# Mutating a nanobody against MoeD

Our target is MoeD, a predicted molybdopterin biosynthesis protein from bacteria.

Target sequence: MIKIHLNLFVTLSKYLPENSECFEIFENTSVEKLIFDLGIPLDFVKLIFINGKRQDLNYQLKHNDRVGLFPPVGGG

Starting nanobody, numbered sequentially along the chain: QVQLQESGGGLVQAGGSLRLSCTTSGFTSSRDVDSWFRQAPGEEREFVGAINRSGSYIDYADSVKGRFTISRDNAKNTFYLQMNSLKTEDTAVYYCAKVVIDEEGDEEYLSEYWGQGTQVTVSS

In silico complex, binder last:
Amino acid sequence: MIKIHLNLFVTLSKYLPENSECFEIFENTSVEKLIFDLGIPLDFVKLIFINGKRQDLNYQLKHNDRVGLFPPVGGG
Amino acid sequence: QVQLQESGGGLVQAGGSLRLSCTTSGFTSSRDVDSWFRQAPGEEREFVGAINRSGSYIDYADSVKGRFTISRDNAKNTFYLQMNSLKTEDTAVYYCAKVVIDEEGDEEYLSEYWGQGTQVTVSS
């Protein structure tokens, strides 16, 4: 198990778990798997930020990563 | 340094109206999203509404749809929450927030900014 810091932006905030500051996941979890495990439909996530930098769905999460998920809000 | 400051909070009777303002200083960007959140004592922070820079995207929490309206005035670097038909369950500290997506070369970066909060109290 590894721990991550989870930030769900704008409308995605309703999917935020109670333990989001220290959210436990299995080792070798991708961002795509995380999105499924949180119950978020994949098309609700447009941008992925890891430690403030844009990443892809295939990014493999590491211990202490700061994970930000951002929805489609137009203009972007 | 980007800073956000809320104003317009206060005490109002149920059925009444308030308008909150959030003024941004030290900011220039082509891509941002402005949001309002609220937090009642002992509860988690709750999304209220969001608007993008152009106003082409606007969304609300189900609990406030039809009663609250978010808007922005880009010339004044200010965005607003008009709250009508207020209920006692709308009592909370209201926070404004801004998400900015900046580009540097081929990389994209996200920054998040929060105001300090303003109290809204709705009495029966």
């Amino acid at each position: 198990m590894i721990k991550i810091h989870l930030n769900l932006f704008v409308t995605l905030s309703k999917y935020l778990p109670e333990n989001s500051e220290c959210f436990e996941i299995f080792e070798n979890t991708s961002v795509e798997k995380l999105i499924f495990d949180l119950g978020i439909p994949l098309d609700f996530v447009k941008l992925i930020f890891i430690n403030g930098k844009r990443q892809d769905l295939n990014y493999q999460l590491k211990h202490n990563d700061r994970v930000g998920l951002f929805p489609p809000v137009g203009g972007g | 340094q980007v800073q956000l400051q809320e104003s317009g909070g206060g005490l109002v009777q149920a059925g009444g109206s308030l308008r909150l303002s959030c003024t941004t200083s030290g900011f220039t960007s082509s891509r941002d999203v402005d949001s309002w959140f609220r937090q009642a004592p002992g509860e988690e922070r709750e999304f209220v509404g969001a608007i993008n820079r152009s106003g082409s995207y606007i969304d609300y929490a189900d609990s406030v749809k039809g009663r609250f309206t978010i808007s922005r005035d880009n010339a004044k670097n200010t965005f607003y929450l008009q709250m009508n038909s207020l209920k006692t369950e709308d009592t909370a500290v209201y926070y404004c927030a801004k998400v900015v997506i900046d580009e540097e070369g081929d990389e994209e970066y996200l920054s998040e900014y929060w105001g300090q909060g303003t109290q809204v109290t709705v009495s029966s």

Every structure and outcome here is a computed prediction rather than a measurement.

## Val33Leu

We begin in CDR1 with Val33Leu, and this candidate ties with the starting design in silico. Valine rests against the target's Phe70 and Val73. Leucine, one carbon larger, keeps only Phe70, and the binder's Asp59 also loses touch with target Thr11. The starting design remains our reference, the best design so far.

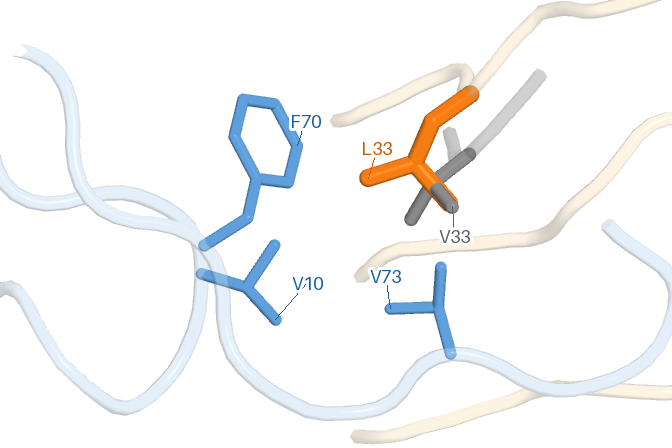
Val33Leu beside target Val10, Phe70 and Val73, with the old side chain in gray, the new one in orange and target residues in blue. The close-ups each come from a single predicted structure, whose polar contacts are dashed; some don't hold up in repeat predictions, and the text doesn't count them.

## Leu110Ile

Leu110Ile, in CDR3, outperforms the reference in silico by a wide margin. Leucine sits against three target phenylalanines, Phe9, Phe49 and Phe70, while its backbone hydrogen-bonds to that of target Gly52. Isoleucine keeps all of this and also packs against Gly52.

How can an isomer matter so much? Isoleucine branches closer to the backbone, which may fit this spot more closely and favor the extended shape that suits backbone pairing. This candidate becomes the reference.

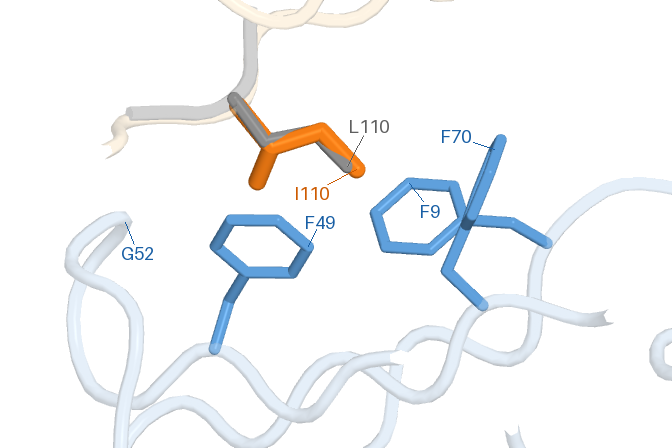
Leu110Ile among target Phe9, Phe49, Gly52 and Phe70.

## Glu108Leu

Staying in CDR3, we come to Glu108Leu, which is far inferior by the score. Glutamate engages target Arg54 through packing, a salt bridge and a hydrogen bond between backbones. With leucine, the nanobody has no reliable predicted placement. A plausible reason is that a hydrocarbon side chain offers the arginine no polar partner.

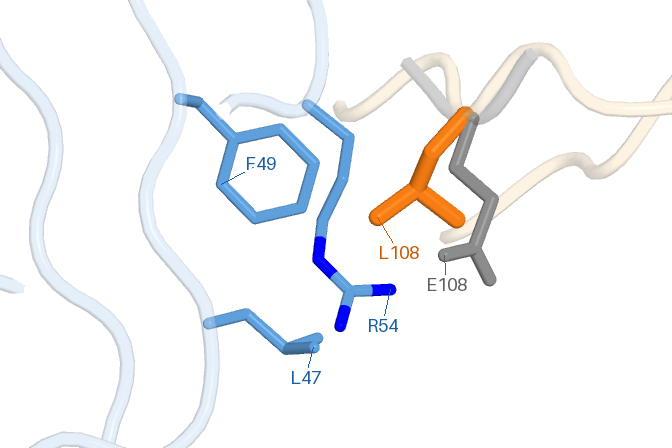
Glu108Leu, laid onto the reference's pose, near target Leu47, Phe49 and Arg54.

## Val33Met

Back in CDR1, Val33Met underperforms badly in silico. In the current reference, valine touches target Val10, Phe70 and Val73, while the methionine complex is too uncertain to read. Both leucine and methionine are hydrophobic and neither helps, which suggests a space sized for a short side chain.

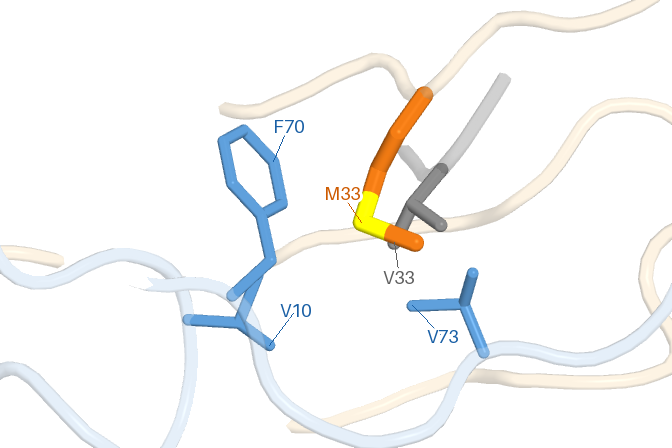
Val33Met with target Val10, Phe70 and Val73.

## Arg31His

By the score, Arg31His, also in CDR1, is far inferior to the reference. Arginine only grazes target Leu47, yet with histidine no dependable binding arrangement emerges. The contacts do not explain a loss this large, and we keep arginine.

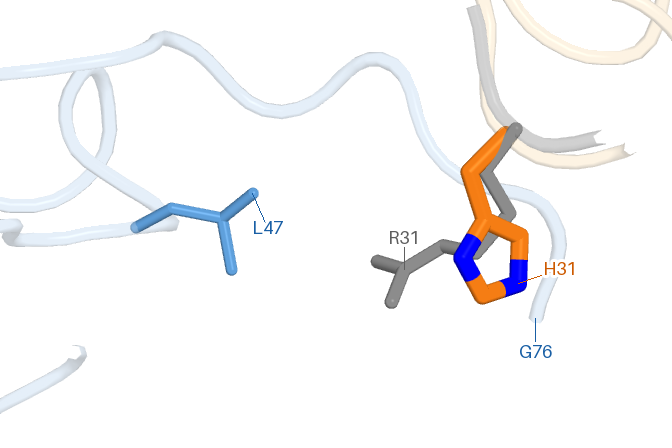
Arg31His near target Leu47 and Gly76.

## Ser29Thr

Ser29Thr adds a methyl group in CDR1 and makes no appreciable difference in silico. Neither residue holds a lasting contact with the target, so the methyl presumably has little to act on. Serine stays.

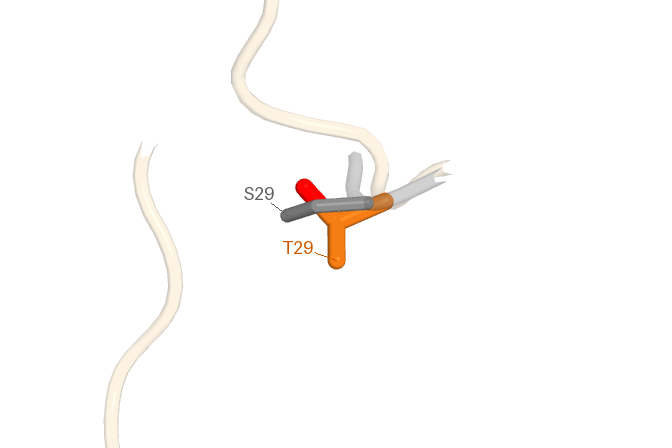
Ser29Thr, with no target residue close enough to be drawn.

## Glu108Pro

Now take Glu108Pro in CDR3: it underperforms the reference heavily in silico. We cannot trust any pose for this candidate, but we can reason from glutamate's contacts with target Arg54. Proline cannot form the salt bridge, so it shares leucine's lack of a polar tip. Its ring also constrains the backbone and removes the amide hydrogen, which could disturb the backbone pairing.

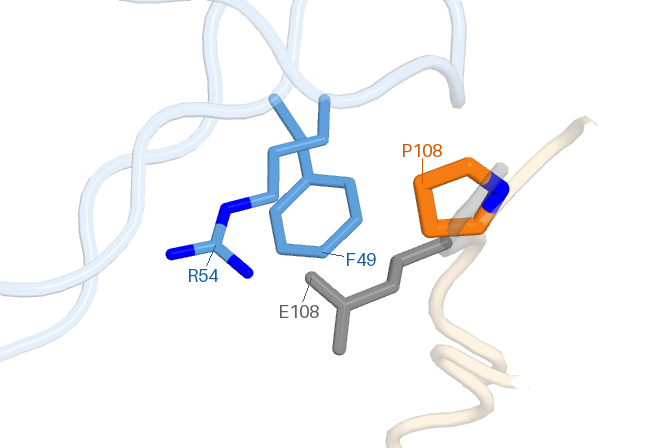
Glu108Pro beside target Phe49 and Arg54.

## Tyr57Trp

In CDR2, Tyr57Trp is superior by the score. Tyrosine leans on target Val73 alone, whereas tryptophan keeps that contact and reaches target Val10 and Thr11. Its larger ring system appears to help by spanning two target loops. We carry Trp57 forward alongside Ile110.

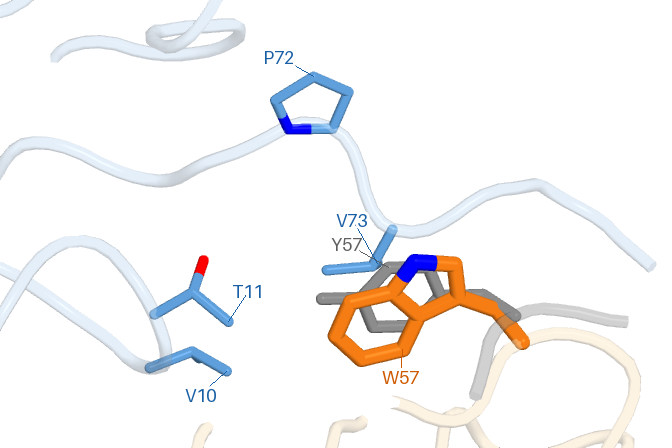
Tyr57Trp with target Val10, Thr11, Pro72 and Val73.

## Ile101Ser

The candidate with Ile101Ser, in CDR3, greatly underperforms the new reference in silico. Isoleucine lies against the rings of target Phe49 and Phe70, and with serine the prediction settles on no convincing complex. A small, polar side chain probably leaves that aromatic surface poorly covered.

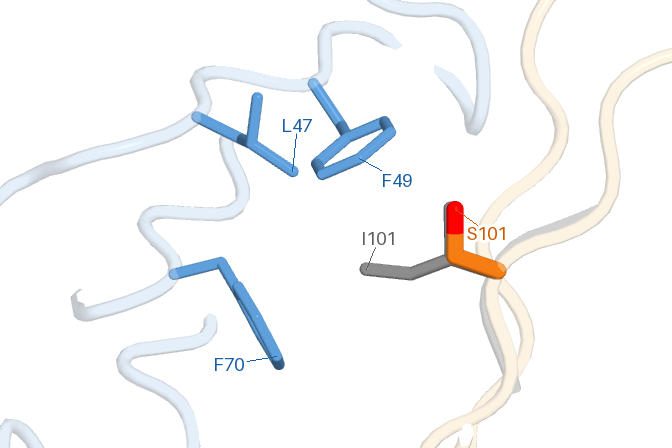
Ile101Ser, laid onto the reference's pose, near target Leu47, Phe49 and Phe70.

## Glu108Gln

What about Glu108Gln in CDR3? It comes out about level by the score. Glutamine keeps the packing and backbone hydrogen bond with target Arg54, and replaces the salt bridge with another hydrogen bond.

Set beside leucine and proline, this suggests that the charge is dispensable as long as the side chain can still hydrogen-bond to the arginine. With nothing gained, the reference keeps glutamate.

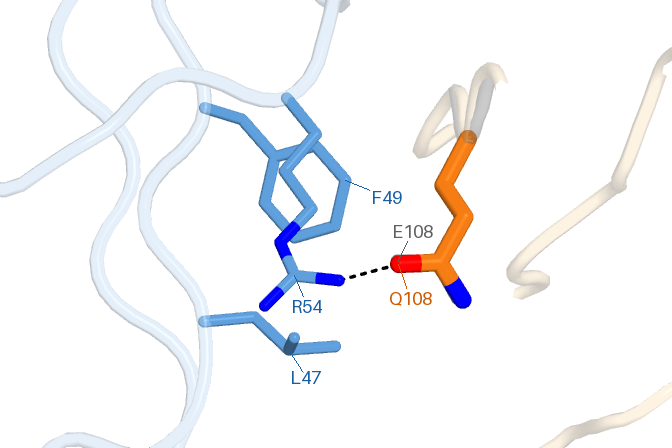
Glu108Gln with target Leu47, Phe49 and Arg54.

## Ile101Asp

Ile101Asp puts an acid into CDR3, and by the score it is markedly inferior. Where isoleucine covers target Phe49 and Phe70, aspartate gives us no trustworthy structure to inspect. Burying a carboxylate against aromatic rings is generally costly, and together with serine, this result points to a need for hydrophobic bulk here.

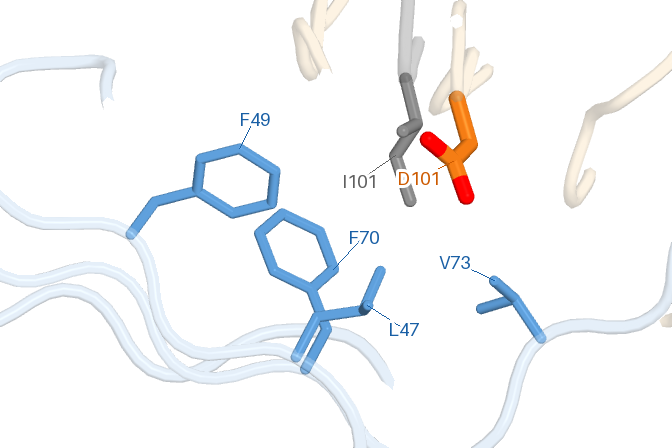
Ile101Asp near target Leu47, Phe49, Phe70 and Val73.

## Tyr109Arg

Further along CDR3, Tyr109Arg underperforms in silico. Tyrosine packs against target Lys53, while arginine merely brushes target Phe49, Gly52 and Lys53. Next door, the binder's Ile110 loses its packing against Gly52. An aromatic ring makes a good surface for a lysine to lie on, and a second positive charge is probably a poorer neighbor. Tyrosine stays.

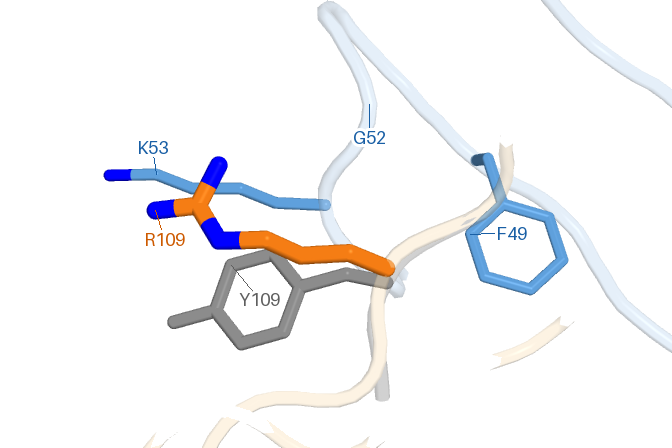
Tyr109Arg beside target Phe49, Gly52 and Lys53.

## Glu112Gln

With Glu112Gln, also in CDR3, the candidate outperforms the reference in silico. Both side chains rest on target Phe9, so the contacts alone do not account for the gain. One possibility is that a neutral amide is easier than a carboxylate to shield from water beside that ring. Gln112 joins Trp57 and Ile110 in the reference.

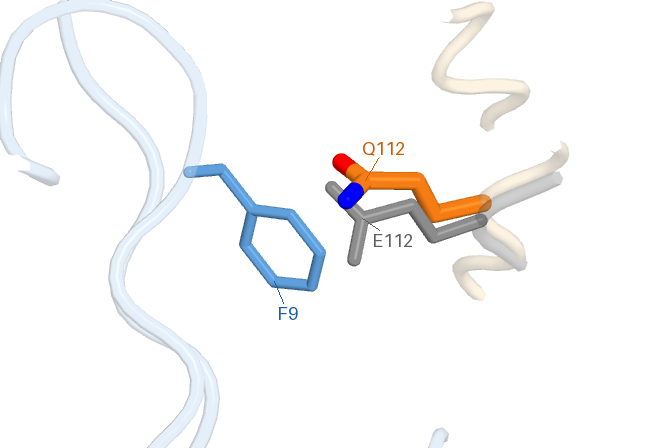
Glu112Gln next to target Phe9.

## Ile110Phe

Ile110Phe brings an aromatic ring to this CDR3 position and proves far inferior by the score. Isoleucine fits among target Phe9, Phe49, Gly52 and Phe70, with its backbone bonded to Gly52. The phenylalanine candidate cannot be placed with confidence. You might expect another ring to suit these aromatic neighbors, but the order of isoleucine, then leucine, then phenylalanine suggests that a compact fit matters more.

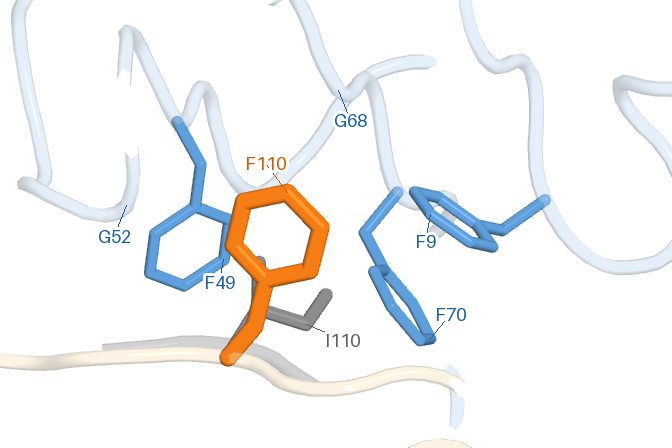
Ile110Phe among target Phe9, Phe49, Gly52, Gly68 and Phe70.

## Ala50Val

Over in CDR2, Ala50Val underperforms sharply in silico. Alanine scarcely reaches target Val10, and valine does pack against it. But look at the neighbors: the binder's Val33 loses target Val10 and Val73, and the binder's Asn52 loses its hydrogen bond to the Val73 backbone. The added bulk seems to gain its own contact by pushing others apart, so alanine stays.

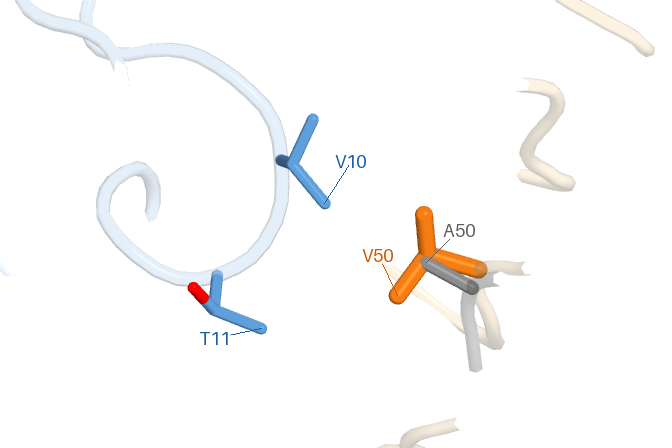
Ala50Val near target Val10 and Thr11.

## Trp57Tyr

Trp57Tyr restores the original CDR2 residue, and the result is inferior by the score. Tyrosine retains target Val73 but gives up Val10 and Thr11. The binder's Val99 picks up a contact with target Phe9, evidently too little to compensate. The reversal supports our earlier reading of the larger ring, now with Gln112 present, and we keep tryptophan.

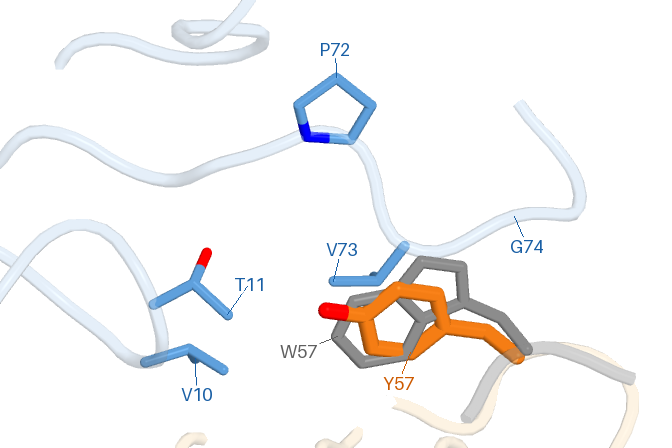
Trp57Tyr with target Val10, Thr11, Pro72, Val73 and Gly74.

## Tyr57Trp, Leu110Ile and Glu112Gln together

The best design carries Tyr57Trp, Leu110Ile and Glu112Gln. It far outperforms the starting nanobody in silico, and its interface is predicted with confidence.

Final sequence: QVQLQESGGGLVQAGGSLRLSCTTSGFTSSRDVDSWFRQAPGEEREFVGAINRSGSWIDYADSVKGRFTISRDNAKNTFYLQMNSLKTEDTAVYYCAKVVIDEEGDEEYISQYWGQGTQVTVSS

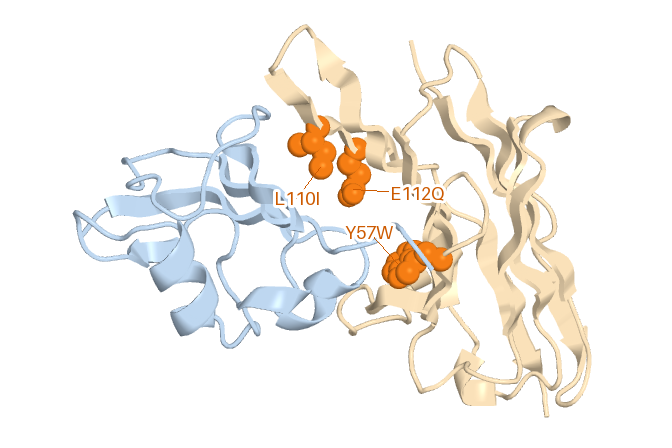
The whole final complex, with the target in pale blue, the binder in pale orange and the side chains from Tyr57Trp, Leu110Ile and Glu112Gln as orange spheres.

So what does MoeD want from a binder? The predictions favor a CDR3 that covers the target's Phe9, Phe49 and Phe70 with branched aliphatic side chains, particularly isoleucine at binder positions 101 and 110, while pairing its backbone with target Gly52 and Arg54. Around that core, they favor glutamate or glutamine at 108 facing target Arg54, tyrosine at 109 against target Lys53, and neutral glutamine at 112 beside target Phe9. The binder's Glu107 also forms a modelled salt bridge with Lys53, though no candidate tests it.

Against the target loops bearing Val10, Thr11 and Val73, the predictions favor a broad tryptophan at binder position 57, a compact valine at 33 and a small alanine at 50, with the binder's Asn52 bonded to the target backbone.

They disfavor small polar residues at 101, leucine or proline at 108, and arginine at 109. They also argue against the extra bulk of methionine at 33, valine at 50 or phenylalanine at 110, and against histidine at 31, even though the arginine it replaces hardly meets the target.